# Antibody Fv designs against a trypanosomatid COX assembly protein

The target was the COX assembly mitochondrial protein from Trypanosomatidae.

Target sequence: MSRNTREFNKQADRFAEEYKEQRIALEQCLESRINDDINFVCQRQKSAYLEGIAKLFCKKEYDAGVICQKKAGDKWASDCFKENVAFGQCTDRVLKQLYVYNLEHHKKNPSSN

Starting Fv, numbered sequentially along each chain: VH: EVQLVQSGAEVKKPGASVKVSCKASGYTFTKYAIHWVRQAPGQGLEWIGGINPKKGKTFYRRKFQGRVTMTADTSTSTVYMELSSLRSEDTAVYYCARRLSRRYSGFAYWGQGTLVTVSS VL: DVQVTQSPSSLSASVGDRVTITCRSSQSFLDLSYQFDISWYLHKPGKAPQLLIYENWILASGVPDRFSGSGSGTDFTLTISSLQPEDFATYYCQQVSDDTITFGQGTKVEIK

Predicted complex (target, then binder):
């Protein structure tokens, strides 16, 4: 196991622990009929869970985006293109890596459904 | 196997109403909403709305509010979409669709489509 | 209201070409409630739409691996790595929110 994989897995373990309640709330929303809206895709719960991706894995890119958007106001789409690309590339990479991590975690912990 | 089977083609005059059916099978009918999507000739896909069959709760795109009514019959596992005050621009193929799963977005299951033609 | 703008409207390509179709969301790239909730469909005349990609990048069952999805901020792409004759179709992206489902206007892909 490479040093980069060990470092990522350490962060993934931290994410799972720190965002445990957000994960549980998302799972409950997805599996139960807490809301009867037909378009409901658990957006509030998803946003709360994905905050961990932004802050624990992509904090530098996220913070730069927040600063840029605050400065740019309504011009954020044109003025913050570089920050948009950087944040999107980070989150896309992390989500793909977490998919692999979760497959391996499920194999090692079969009772953690 | 999940299947959605729709009623046959309809020809209507302007000002009339049409009622299209969508019979579901291969899953627990009350656990998934059924959505309706249409495509007019030369146009893209357009979402109309949907119905949660458990309690009959509906959600319509604002454009169709007041002209569309969706109902569900749990005893036959069938959803109905009625569109009233038809105009020529309502000529389209109408599809019912169901999401892949309650966890993920995306319509994985589609009916075969129902052509509704509105002409004088 | 969340809008998705698809580009190009149409394209012509040869068998074996790499094709990229883009879908742009009107939401802020920092609004996590709408990120990565993109699906892609293939639609041929006389047939129902076919789900290709869901959750931005997950390949639907039975879809060839020459199809892939990716997102960067508010821009989401469908890529066909090596175009085949059966890939002639119109492609749609879709974004879902709590109050609406929005399709892109479509991209017609023609084989030369």

All structures and binding outcomes here were predicted by computer, and none was measured.

## The heavy loops and light CDR1

The first design made the change heavy S105->R in CDR3, where the serine only grazed target V41. In silico, the variant's affinity was on par with the starting Fv, which remained the running best. The arginine lay against target F40 and hydrogen-bonded to its backbone, but this extra reach brought no evident benefit.

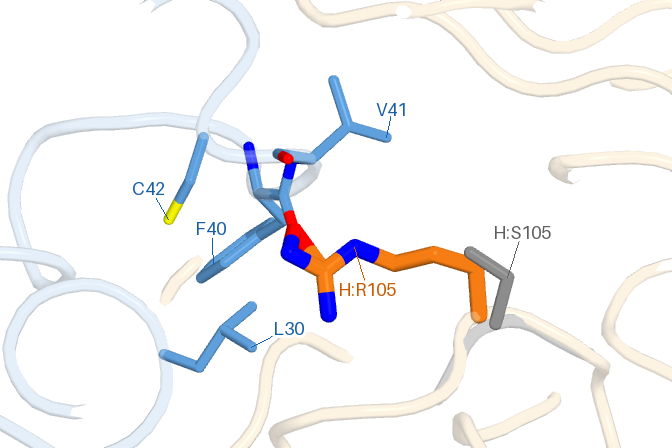
Heavy S105->R near target F40 and V41, with the old side chain in gray, the new one in orange and target residues in blue. Only one of the repeated predictions is pictured each time, with dashes for its possible hydrogen bonds; the text counts only contacts that most of the models share.

Heavy I51->M was paired with light D37->W. The isoleucine had no lasting target contact, and the aspartate sat at the fringe of target V41 and K46. The predicted call for the pair was no difference. The tryptophan leaned on target K46, while the methionine stayed out of contact.

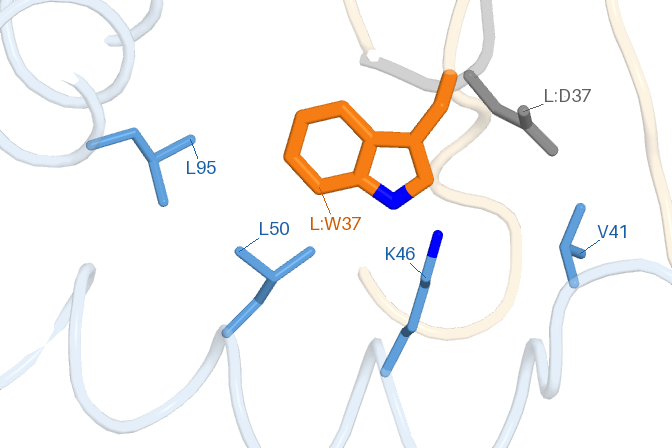
Light D37->W with target V41, K46, L50 and L95.

Light F29->L altered a CDR1 ring nestled among target G65, W76, C80, E83, N84 and F87. By the prediction, it probably left the Fv binding less tightly than the running best. No reliable bound arrangement emerged. Leucine is also hydrophobic, so the site may have needed the size and flat face of the ring.

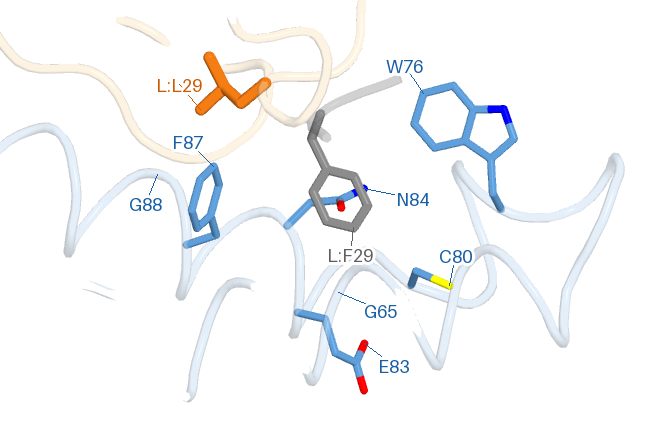
Light F29->L among target G65, W76, C80, E83, N84 and F87.

Heavy N52->W enlarged a CDR2 residue that just brushed target D36. The variant's computed affinity matched that of the running best. The tryptophan rested on target D36, but heavy K57 lost its salt bridge to target D37, and the two effects may have cancelled.

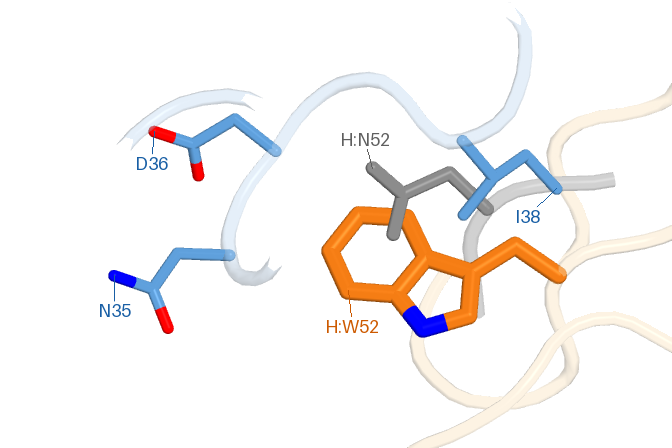
Heavy N52->W beside target N35, D36 and I38.

Heavy R103->K came with light S33->E. The arginine had formed a salt bridge with target E27 and touched target L30, while the serine had skimmed target Q43 and S47. The call on modelled binding was no difference. The lysine kept only the contact with target L30, and the glutamate settled against target Q43. Any separate effects could not be untangled.

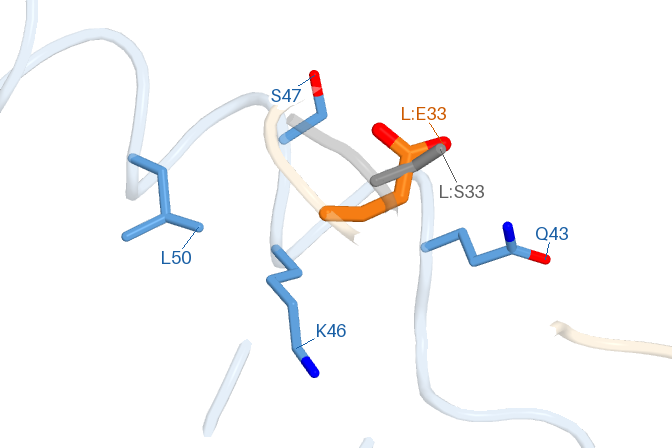
Light S33->E with target Q43, K46, S47 and L50.

Light S28->F replaced a CDR1 serine that hydrogen-bonded to target Q69. As modelled, the change probably made the Fv bind more tightly, and this design became the running best. The ring lay against target Q69 and W76, although neighboring light F29 lost touch with target F87. Covering the tryptophan's nonpolar surface was plausibly worth more than a hydrogen bond that water could replace. Heavy N52 and R102 also gained contacts, but the same ones had appeared in the previous design without benefit.

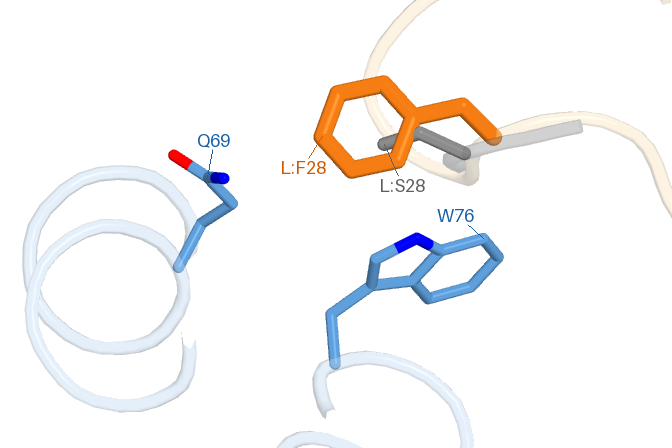
Light S28->F beside target Q69 and W76.

## Light CDR2 and the target helix around L95

With light F28 carried forward, light W57->F changed a residue resting on target K96 and Y99. In silico, affinity improved over the running best, and the change was kept. The phenylalanine retained those partners and added target L95. Elsewhere, light F29 regained target F87, light S33 met target K46, and heavy R99 bonded to the backbone of target F40. The smaller ring seemed to fit the helix more closely, perhaps letting other loops settle.

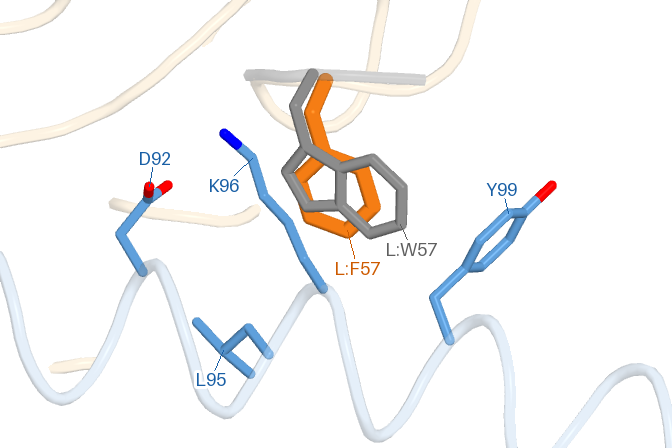
Light W57->F with target D92, L95, K96 and Y99.

The next design combined light F57->M and light I58->R. The phenylalanine had touched target L95, K96 and Y99, and the isoleucine had also met that tyrosine. The predicted call was far worse, and the Fv could not be placed on the target with confidence. Trading a rigid ring for a flexible chain and adding charge near target K96 could each have hurt, but neither was tested alone.

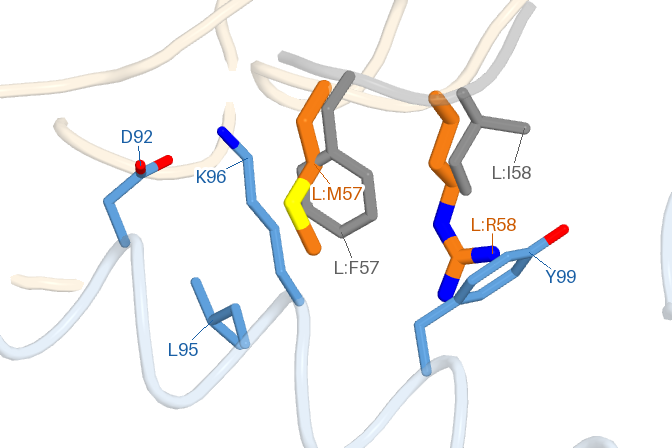
Light F57->M and light I58->R with target L95, K96 and Y99.

## Light CDR3 and CDR1 around target Q43

Light D98->S changed a CDR3 aspartate that hydrogen-bonded to the backbone of target V41, C42 and Q43 and lay against that glutamine. The prediction was that the Fv probably bound just as tightly, so the running best stood. The serine made only glancing contact with target N39 and Q43, and light D31 lost its hydrogen bond to target S47, among other shifts. The bonds of light D98 may have done little more than repay the cost of stripping water from its charge.

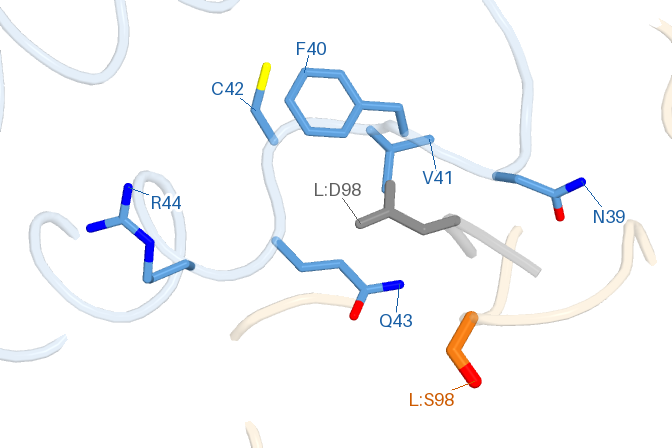
Light D98->S along target N39 to R44.

Light D31->L replaced the CDR1 aspartate that bonded to target S47. Computed affinity declined steeply relative to the running best, with no trustworthy structure for the complex. That bond had just been lost without apparent penalty, so its loss was an unlikely explanation. Perhaps the loop needed a small polar residue here to hold its shape.

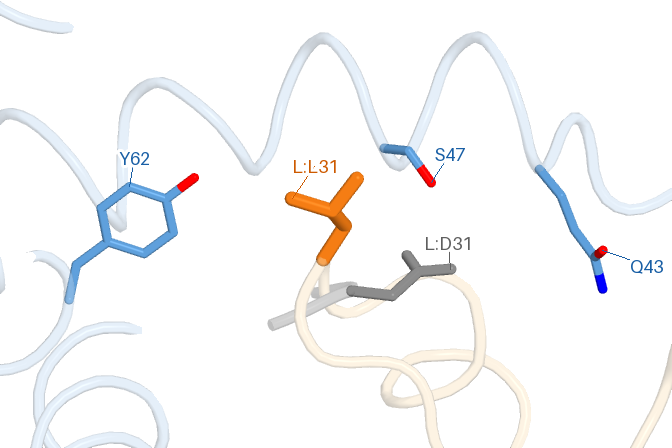
Light D31->L with target Q43, S47 and Y62.

Light T100->Q lengthened a CDR3 residue with no consistent target contact. The call on predicted binding was no difference. The glutamine scarcely reached target N39. The backbone of light S97 gained a hydrogen bond to that residue while light S33 lost one to target S47, possibly an even trade.

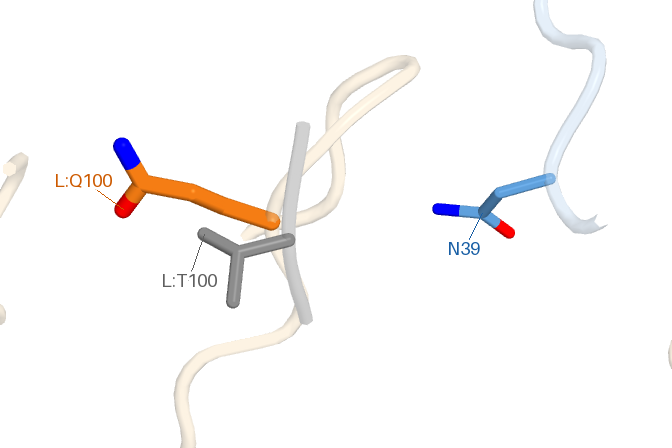
Light T100->Q near target N39.

Light D98->E and light D99->N were made together. The first aspartate had bonded to the target backbone from V41 to Q43, while the second had no regular partner. In the model, the pair probably left binding as tight as in the running best. The glutamate stayed against target Q43 but lacked the side-chain bonds, which again appeared dispensable.

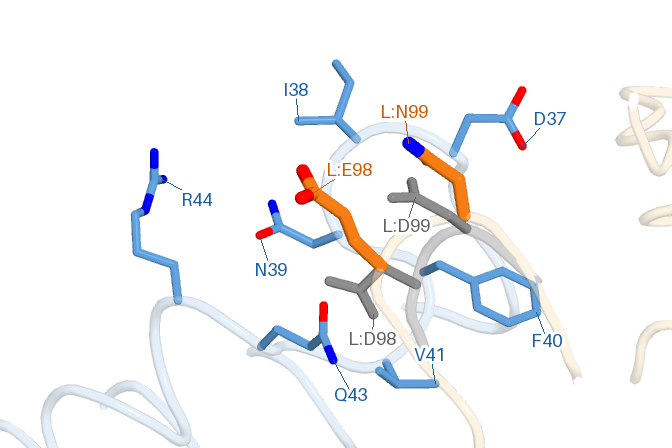
Light D98->E and light D99->N near target N39, F40, V41 and Q43.

Light Q35->L was combined with a repeat of light D98->S. The CDR1 glutamine had hydrogen-bonded to target T91, and the aspartate to the target backbone around Q43. The predicted call was better, and both changes entered the running best. The leucine pressed against target L50 and bonded through its backbone to target K46, while the serine hardly engaged. Light S33 also gained a backbone bond to target K46, and light L32 exchanged target T91 for E51. Since the serine alone had been neutral, the gain likely came from the hydrophobic pairing of leucines, though a joint effect remained possible.

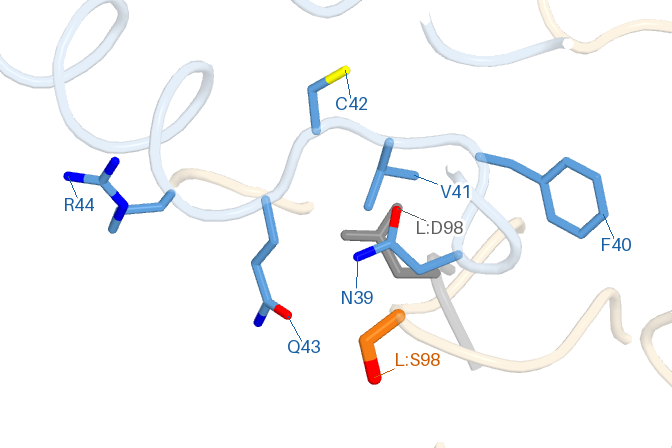
Light D98->S with target N39, V41, C42 and Q43.

## Light CDR2 and CDR1 along the target helices

Light F57->Y added a hydroxyl to the ring that sat against target L95, K96 and Y99. By the prediction, it probably left the Fv binding far less tightly than the running best. The tyrosine hydrogen-bonded to target D92 and kept target K96, but gave up target L95 and Y99. Light S72 also lost its bond to target Q89. The hydroxyl appeared to draw the ring off its nonpolar seat.

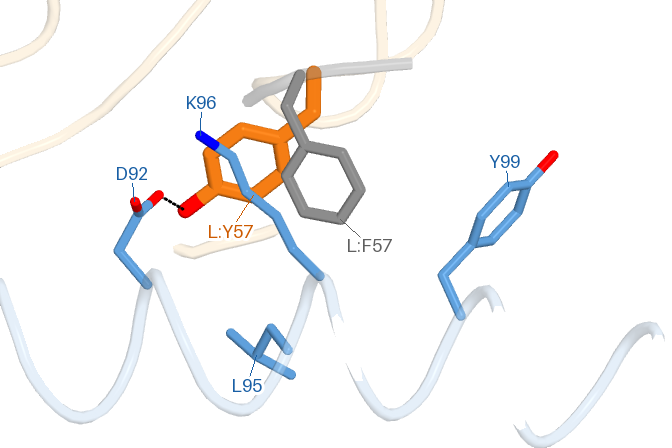
Light F57->Y with target D92, L95, K96 and Y99.

Light F57->W put the starting residue back in place of that same ring. In silico, affinity fell far below that of the running best. The tryptophan touched target K96 and Y99 but missed L95. Light G69 lost its backbone bond to target K96, and light V96 and I101 came away from target F40. Both larger rings had now lost target L95, which suggested a site suited to phenylalanine's size.

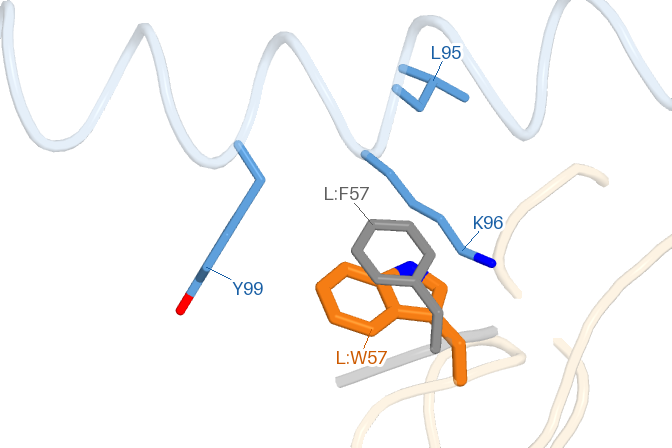
Light F57->W with target L95, K96 and Y99.

Light D31->Y was paired with light L35->Y. The aspartate by now only brushed target Q43 and S47, while the leucine engaged target K46 and L50. The call on computed binding was far worse. The Fv shifted on the target, leaving light Y31 faintly in touch with target Q69 and light Y35 against target D92 and L95. Light F28 lost target Q69. The bulky rings may not have fitted the earlier arrangement, though neither could be singled out.

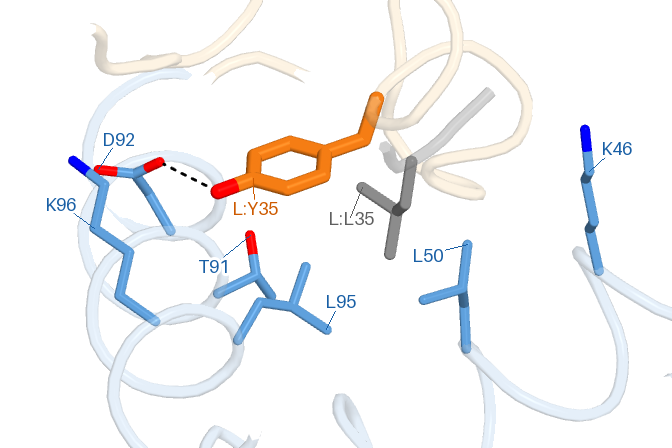
Light L35->Y with target K46, L50, D92 and L95.

Light L30->I reshaped a CDR1 side chain lodged among target Y62, G65, V66 and F87. As modelled, the Fv probably bound much less tightly than the running best. The isoleucine touched target Q69 instead, and light F29 lost target C80 and E83 while picking up F87. Isoleucine has leucine's size but branches closer to the backbone, which likely kept it out of the site and displaced its neighbor.

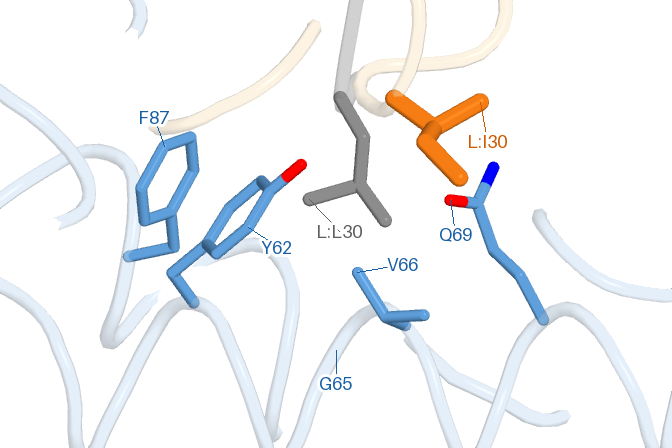
Light L30->I with target Y62, G65, V66, Q69 and F87.

## The whole interface

The best design overall carried light S28->F, Q35->L, W57->F and D98->S, with the heavy chain unchanged. It was predicted to bind far better than the starting Fv, and its interface was modelled with confidence.

Its sequence: VH: EVQLVQSGAEVKKPGASVKVSCKASGYTFTKYAIHWVRQAPGQGLEWIGGINPKKGKTFYRRKFQGRVTMTADTSTSTVYMELSSLRSEDTAVYYCARRLSRRYSGFAYWGQGTLVTVSS VL: DVQVTQSPSSLSASVGDRVTITCRSSQFFLDLSYLFDISWYLHKPGKAPQLLIYENFILASGVPDRFSGSGSGTDFTLTISSLQPEDFATYYCQQVSSDTITFGQGTKVEIK

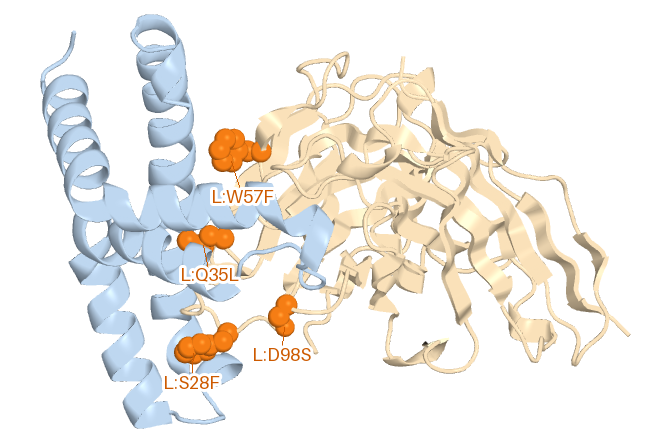
The final complex, with the target in pale blue, the binder in pale orange and side chains that differ from the start as orange spheres.

The predictions favored closely fitted hydrophobic side chains on the light loops facing the target's helices. In light CDR1, this meant F28 against target Q69 and W76, F29 between target W76 and N84, and L30 against target Y62, V66 and F87. Leucine at light 35, against target L50, probably helped too, and light 31 fared best as aspartate. In light CDR2, F57 spanning target L95, K96 and Y99 was preferred to tryptophan or tyrosine.

The heavy chain supplied salt bridges to target E27, E31 and D36 and joined light CDR3 around target F40. Changes tried in the heavy loops and light CDR3 showed no predicted benefit of their own, and light 98 accepted aspartate, glutamate or serine.

The predictions argued against losing the ring at light 29, moving the branch at light 30, or placing a large hydrophobic residue at light 31. They also disfavored paired tyrosines at light 31 and 35, and methionine with arginine at light 57 and 58. At the hydrophobic sites, shape appeared to matter more than added hydrogen bonds, and even conservative changes could carry a large predicted cost.